# Reading the interface between a nanobody and a DUF952 protein

The target, a DUF952 domain-containing protein from Alphaproteobacteria: MIENTPEFVYRLASAEEWRQAQETGALPRRDIDVKDGYFHLSTREQALKTARLHFAGATDLVALEIPLAAIADKVKFELAPKRGEAFPHYHGDLLSSHVRKAIRLEPNGAAFSFGGDQ

The starting nanobody: QVQLQESGGGLVQAGGSLRLSCAASGNTISRYIVGWYRQAPGKEREFVASIDSKGKTNYADSVKGRFTISRDNAKNTVYLQMNSLKPEDTAVYYCAVIVMFSGGRAYLVTYWGQGTQVTVSS

Computed backbone of the complex, before any changes:
């Protein structure tokens, strides 16, 4: 049983996507988000593996930190069978104002680590 | 099963202060995220502030530096101290408790209070 609710959830994005979202006010949906009908998010622990699996080789990747409380009424945690755990899916429009800060993900070989704030 | 009741709202002049209370019953809330939200007429409910079980706080940009969320575990109560109030802060304020259940599938359940009106006159 998971007893602690994660305080933050994360959206992986390129630095350019984040820069554009700050201008437009909204994060863009990727093809998978459009297909599934929600934004794919991660917990902090999930974000690094997601970066390794789906963003390998990226040099401009950021984790956009979002307080769960800011979006909780449209978040569903749903099991991803291939990953064996539940992932946060956000069913609303994801706005730049939802983001508390952007944290650079620094390449470390084939993996990533959380770097300093941007 | 958590029941929440807000109190402390009212009419106040711009520049004034109010302290809202969110009293919980039916279960202890010290282990959960508690948030304050507000809804102005004709607008969607928006996030104001949250506090987690370890006392870490988050604030919407529009209230940062003016509002302070706090928790009194002995009274099973969360507070929102609102200083330097502006007419734009006029809204019904709701508290909410966010609970994650993990029986088979992880689910978030949000328990909402009844709301308390805050009106800030110029």
């Amino acid at each position: 049983m998971i007893e602690n609710t994660p305080e933050f959830v994360y959206r992986l994005a390129s630095a350019e996507e984040w820069r554009q979202a700050q201008e437009t006010g909204a994060l863009p949906r990727r093809d998978i988000d459009v297909k599934d009908g929600y934004f794919h998010l991660s917990t902090r622990e999930q974000a690094l593996k997601t970066a390794r699996l789906h963003f390998a080789g990226a040099t401009d990747l950021v984790a956009l930190e979002i307080p769960l409380a800011a979006i909780a009424d449209k978040v569903k945690f749903e099991l991803a069978p291939k990953r064996g755990e539940a992932f946060p899916h956000y069913h609303g429009d994801l706005l730049s104002s939802h983001v508390r800060k952007a944290i650079r993900l620094e390449p470390n070989g084939a993996a990533f680590s959380f770097g300093g704030d941007q | 099963q958590v029941q929440l009741q807000e109190s402390g709202g009212g009419l106040v002049q711009a520049g004034g202060s109010l302290r809202l209370s969110c009293a919980a019953s039916g279960n202890t809330i010290s282990r959960y995220i508690v948030g304050w939200y507000r809804q102005a007429p004709g607008k969607e409910r928006e996030f104001v502030a949250s506090i987690d079980s370890k006392g870490k706080t988050n604030y919407a940009d529009s209230v940062k530096g003016r509002f302070t969320i706090s928790r009194d575990n002995a009274k099973n109560t969360v507070y929102l101290q609102m200083n330097s109030l502006k007419p734009e802060d006029t809204a019904v304020y709701y508290c909410a408790v966010i609970v994650m259940f993990s029986g088979g599938r992880a689910y978030l359940v949000t328990y909402w209070g009844q709301g308390t009106q805050v009106t800030v006159s110029s």

Numbering runs sequentially along each chain, with no antibody scheme. Every structure and binding effect here is a computer prediction, not a measurement.

## The site

The site spans the target's N-terminal residues M1 to F8, the stretch from P67 to F77 with its short helix, and nearby A86 and R100. At the start, the nanobody's framework residues Y37 and F47 rest on that helix, CDR1 touches target T5, CDR2 faces target E7, F8 and R100, and CDR3 reaches from target T5 to F77.

Each trial makes one or two substitutions in the baseline, the best design so far. Residues belong to the nanobody unless marked as the target's.

## The loops around target T5, E7 and F77

Trial 1: what happens when D52S in CDR2 is paired with I98T in CDR3?

Result: the pair ranks about level with the baseline and is not kept. D52 holds a negative charge beside target E7, whereas serine hydrogen bonds to it. Meanwhile, threonine gives up I98's packing on target A69 and A72, and a backbone hydrogen bond to target T5 appears. A gain and a loss may cancel, but the two cannot be separated here.

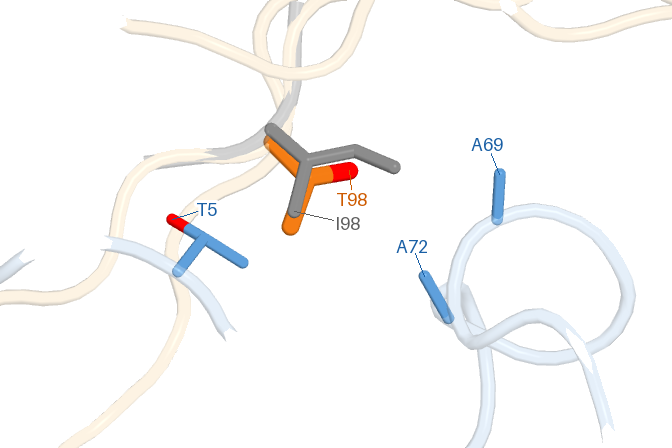
I98T near target T5, A69 and A72, with the old side chain in gray, the new one in orange and target residues in blue. In every panel, a dashed line is a polar contact in that particular model; the text counts only contacts that most of the models share.

Trial 2: how does I33V in CDR1 fare?

Result: it is predicted to diminish binding sharply. I33 packs against target T5, and with valine, just one carbon smaller, the complex has no reliable predicted arrangement. Isoleucine's extra reach may help seat the target's N-terminal segment.

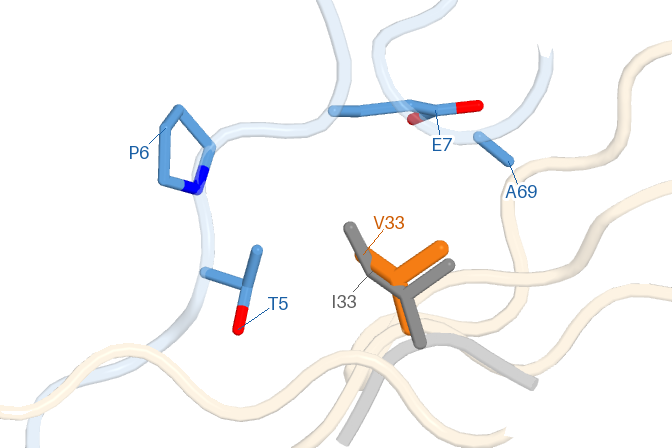
I33V beside target T5, P6, E7 and A69.

Trial 3: what does L108I do in CDR3?

Result: it ranks worse. Both isomers contact the hydrophobic patch of target L68, V75 and F77, and A106 even gains packing on target F77. The contacts do not explain the drop, though isoleucine's branch near the backbone may fit less comfortably.

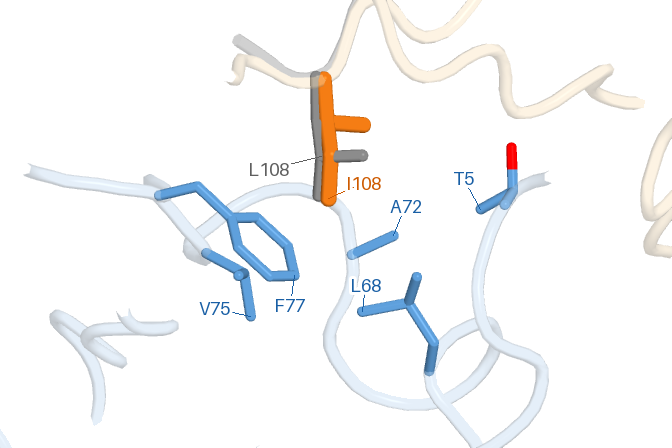
L108I among target T5, L68, A72, V75 and F77.

Trial 4: and A106V, in the same loop?

Result: the prediction hardly moves, so alanine stays. A106 only grazes target F77 and A86, while valine packs against both. Extra hydrophobic contact here is apparently not enough by itself.

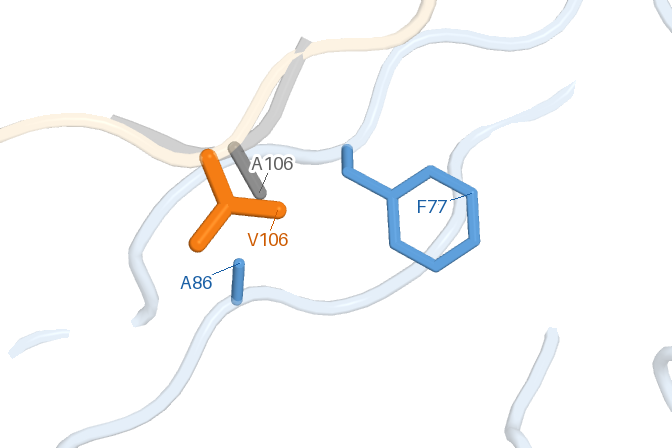
A106V next to target F77 and A86.

## The CDR2 edge and the CDR3 turn

Trial 5: how does N58L in CDR2 compare?

Result: it comes out behind in the prediction. N58 packs on target P67 and hydrogen bonds to target R100. Leucine lies against target F8, P67 and R100, but its side chain cannot hydrogen bond. Nearby, K56 trades its contact with target F8 for a salt bridge to target E7. The lost polar interaction seems to outweigh these additions.

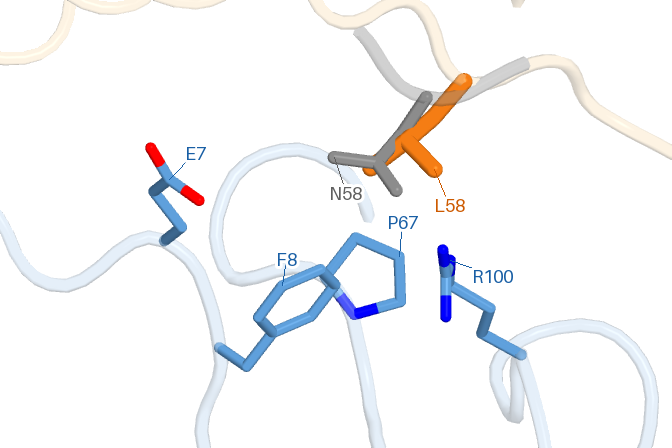
N58L with target E7, F8, P67 and R100.

Trial 6: what about K56R in CDR2 together with L108W in CDR3?

Result: the pair ranks far worse, and no dependable docked structure emerges. Arginine retains the positive charge that K56 holds near target R100, while tryptophan is much bulkier than the leucine on target L68, V75 and F77. Crowding is plausible, but neither substitution is tested alone.

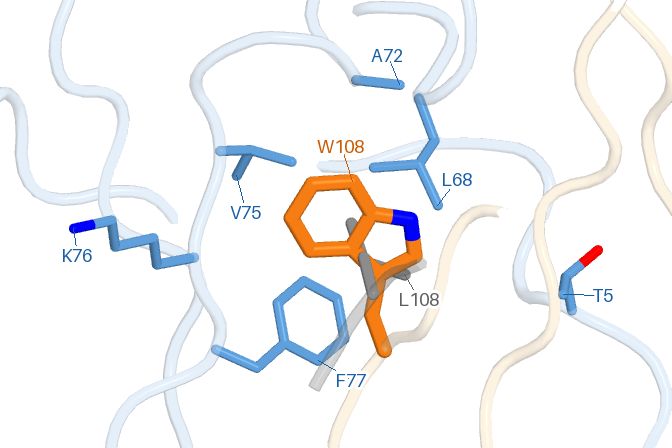
L108W among target T5, L68, A72, V75, K76 and F77.

Trial 7: what does K56S do?

Result: it is predicted to boost binding, and it enters the baseline. Lysine packs on target F8 but brings its charge close to the like charge of target R100. Serine gives up that packing and hydrogen bonds to target E7. A small, neutral hydroxyl probably suits a spot flanked by both an acid and a base.

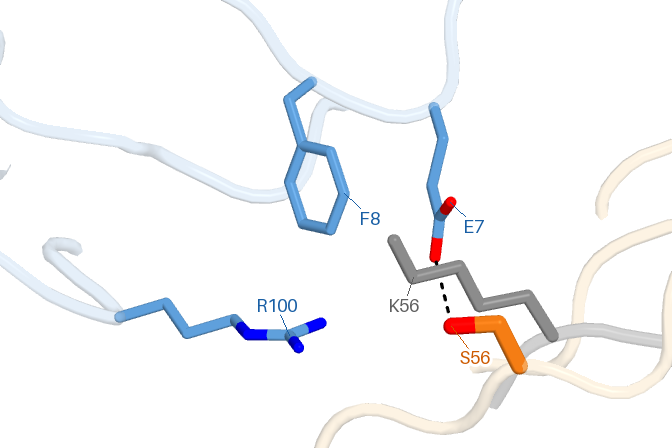
K56S near target E7, F8 and R100.

Trial 8: how do R105G and A106P fare together in CDR3?

Result: they come out ahead in the prediction, and both are carried forward. Neither arginine nor glycine at 105 has a lasting contact with the target. Proline at 106 packs on target A86, which alanine only brushes. Since valine also packs there without benefit, loop shape may be the explanation: glycine allows unusual backbone angles and proline restricts them. Neither substitution can take the credit alone.

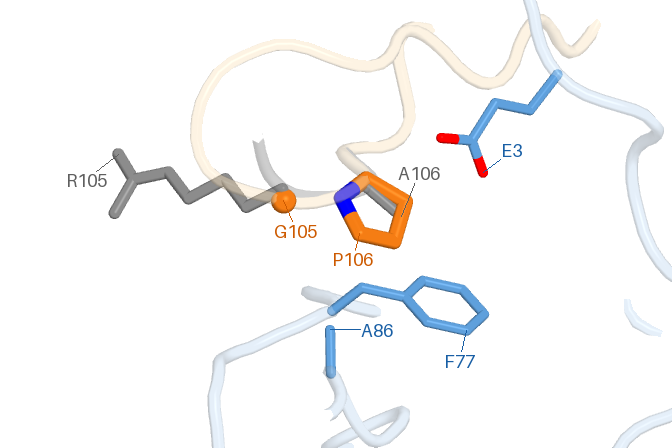
R105G and A106P with target E3, F77 and A86.

Trial 9: what does N58L do now that serine occupies position 56?

Result: it ranks worse again. In this baseline, N58 hydrogen bonds to target E7 and packs on target P67. Leucine once more contacts target F8, P67 and R100, and D52 gains packing on target E7. In both backgrounds leucine removes a hydrogen bond to a charged residue, suggesting that this position needs a polar group.

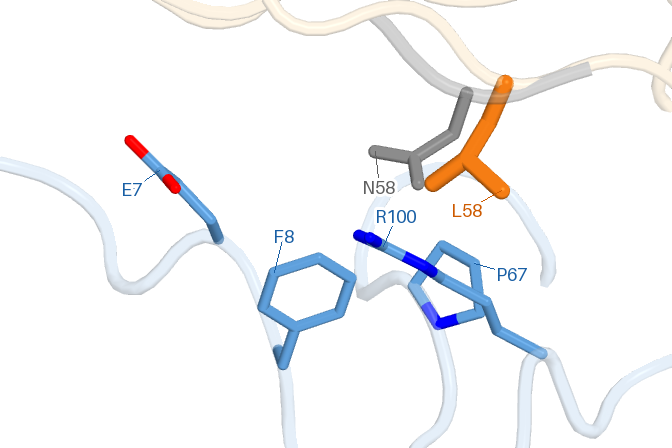
N58L in the updated baseline, with target E7, F8, P67 and R100.

Trial 10: how about D52T in CDR2?

Result: it ranks better and joins the baseline. Aspartate sets one carboxylate near another, that of target E7, while neutral threonine simply packs against it. Relief of repulsion is the likely reason. Serine also removes the charge in trial 1, where I98T or the different background may have hidden a benefit.

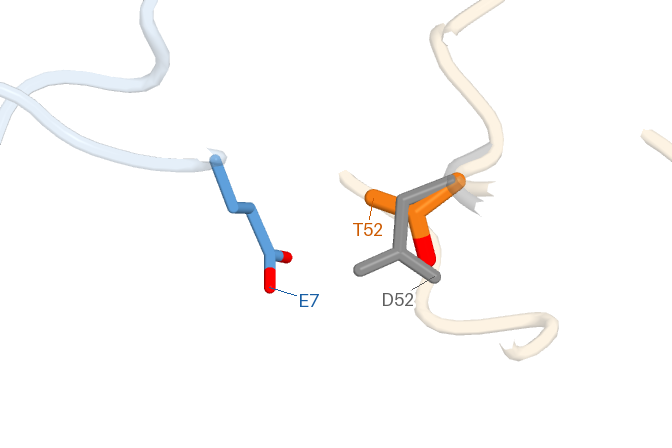
D52T beside target E7.

## The target's helix and N-terminal segment

Trial 11: what does I98L do in CDR3?

Result: predicted binding is essentially unchanged, and isoleucine stays. Leucine keeps the packing on target A69 and A72 and adds target L68. Elsewhere, Y107 gains contact with target F77 and A86, and W112 with target D73, while P106 loses target A86 and L108 loses target V75. The packing seems to be redistributed with no net gain.

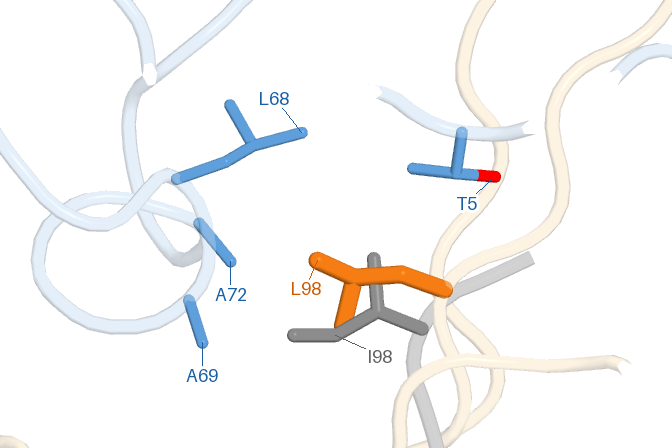
I98L near target T5, L68, A69 and A72.

Trial 12: how does T110Y in CDR3 fare?

Result: it comes out far behind in the prediction. Threonine just skims target A72, whereas tyrosine packs on it and hydrogen bonds to its backbone. These contacts look favorable and do not account for the drop. The large ring may be hard to accommodate at this edge.

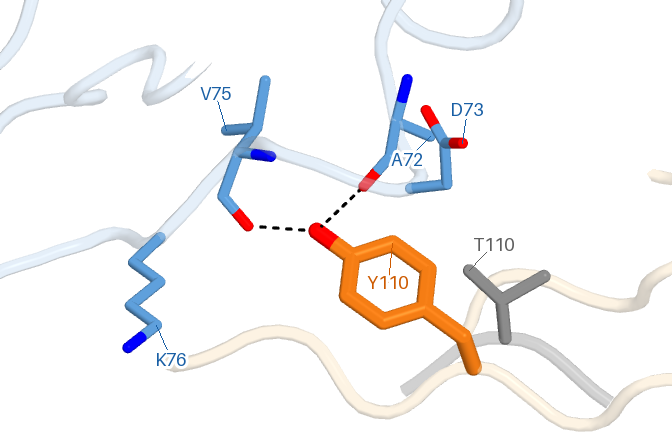
T110Y beside target A72, D73, V75 and K76.

Trial 13: what happens with S102L in CDR3?

Result: it ranks about the same and is not adopted. S102 hydrogen bonds to the backbone of target M1 through both its own backbone and its side chain, and packs on target E3. Leucine keeps only a faint contact with target M1. M100 also loses backbone hydrogen bonds to target E3 and T5, while P106 gains packing on target F77. The prediction seems fairly insensitive to these bonds along the end of the target chain.

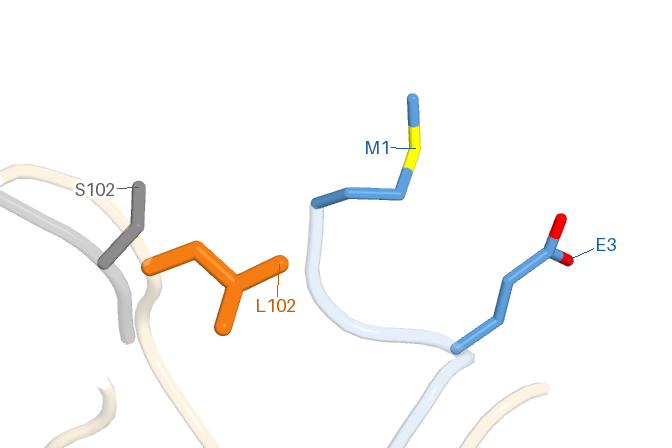
S102L near target M1 and E3.

Trial 14: what if T28S in CDR1 accompanies I98L?

Result: the pair ranks level with the baseline, which stands. Neither threonine nor serine at 28 steadily engages the target, and leucine again adds target L68 to the contacts with target A69 and A72. Either aliphatic isomer appears to serve at 98.

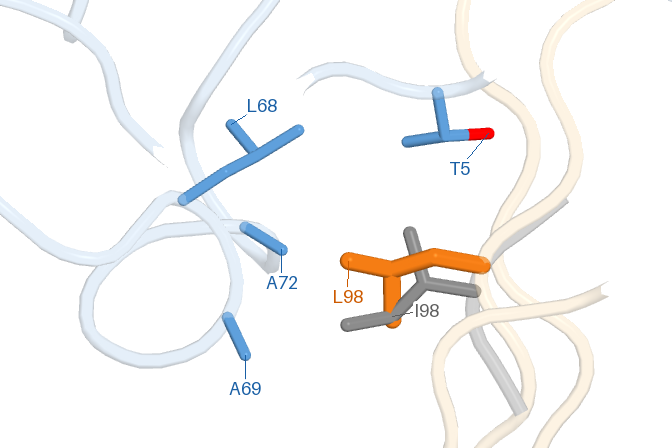
I98L, from the pair with T28S, near target T5, L68, A69 and A72.

Trial 15: how does T52N in CDR2 compare?

Result: there is no clear predicted change, so threonine remains. Asparagine replaces packing on target E7 with a hydrogen bond to it. Asparagine resembles the original aspartate in shape but is uncharged, which supports the idea that charge is what matters here.

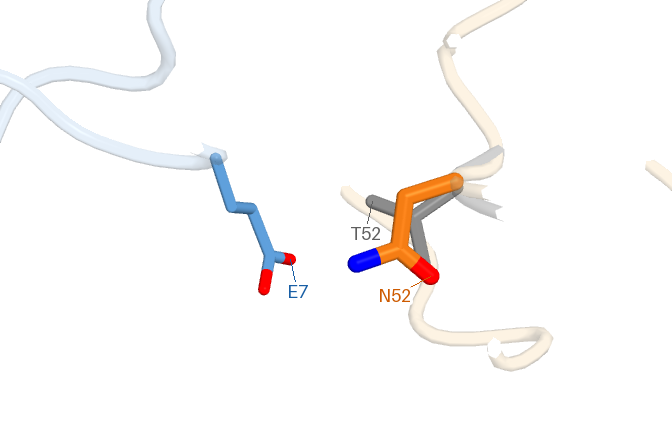
T52N beside target E7.

Trial 16: what about Y32E in CDR1 combined with I98L?

Result: the pair is predicted to diminish binding greatly, leaving the nanobody's placement uncertain. In the baseline, Y32 packs on target I2, and I98 on target A69 and A72. Because I98L alone makes little difference, Y32E is the likely cause. It puts a carboxylate where an aromatic ring meets a hydrophobic side chain, on a target segment that is already acidic.

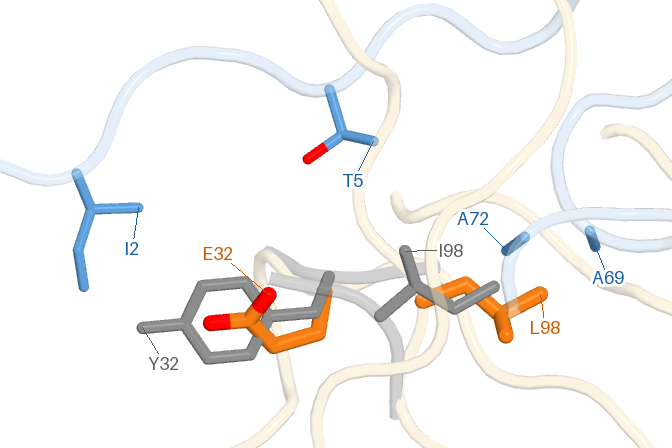
Y32E and I98L, laid onto the baseline's pose, with target I2, T5, A69 and A72.

Trial 17: what does S102R do?

Result: it ranks neither better nor worse, and serine stays. Arginine gives up the hydrogen bonds to target M1, still packs on target E3 and adds a salt bridge to it. With serine, leucine and arginine all ranking alike, this position appears permissive.

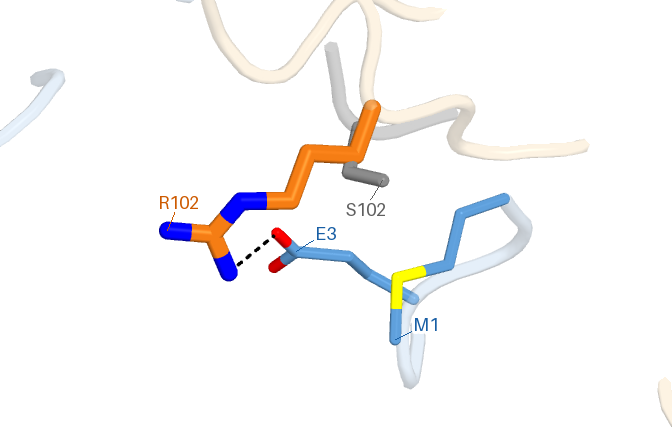
S102R near target M1 and E3.

Trial 18: and Y107E in CDR3?

Result: the prediction is about the same, so the substitution is dropped. Tyrosine lightly touches target F77, and glutamate has no persistent target contact. P106 picks up packing on target F77, while V99 loses it on target I2. Unlike Y32, this tyrosine seems to contribute little.

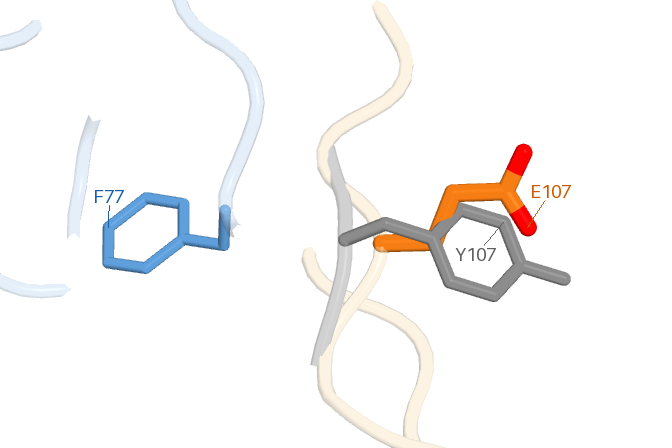
Y107E near target F77.

## The whole interface

The best design is the baseline set in trial 10, carrying D52T, K56S, R105G and A106P. It ranks far better than the start, and its interface is predicted with confidence.

Its sequence: QVQLQESGGGLVQAGGSLRLSCAASGNTISRYIVGWYRQAPGKEREFVASITSKGSTNYADSVKGRFTISRDNAKNTVYLQMNSLKPEDTAVYYCAVIVMFSGGGPYLVTYWGQGTQVTVSS

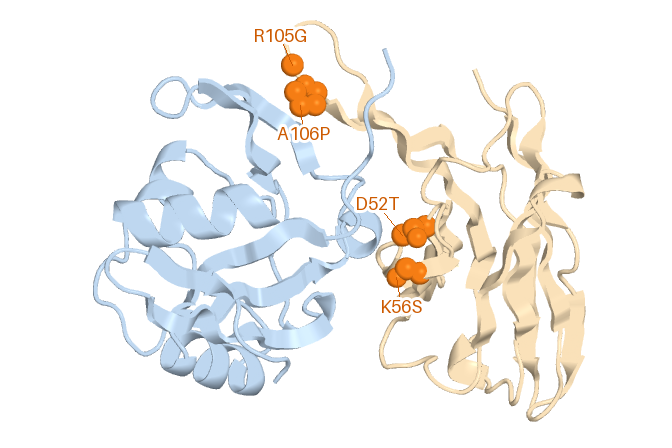
The final complex, with the target in pale blue, the nanobody in pale orange and side chains that differ from the start as orange spheres.

The predictions favor closely fitted hydrophobic contacts: an aromatic ring at 32 on target I2, isoleucine at 33 on target T5, isoleucine or leucine at 98 on target A69 and A72, and leucine at 108 on target L68, V75 and F77. Y37 and F47 on the target's helix, and V99, M100 and F101 along its N-terminal segment, complete the modelled interface, though none is tested by substitution.

Facing target E7 and R100, they favor neutral polar side chains: threonine or asparagine at 52, serine at 56 and asparagine at 58. In CDR3 they favor glycine and proline together at 105 and 106, while 102 and 107 tolerate change.

They argue against like charges at 52 and 56, leucine at 58, valine at 33, isoleucine at 108, tyrosine at 110 and probably an acid at 32. On this target, matching charge and shape appears to count for more in the predictions than adding contacts.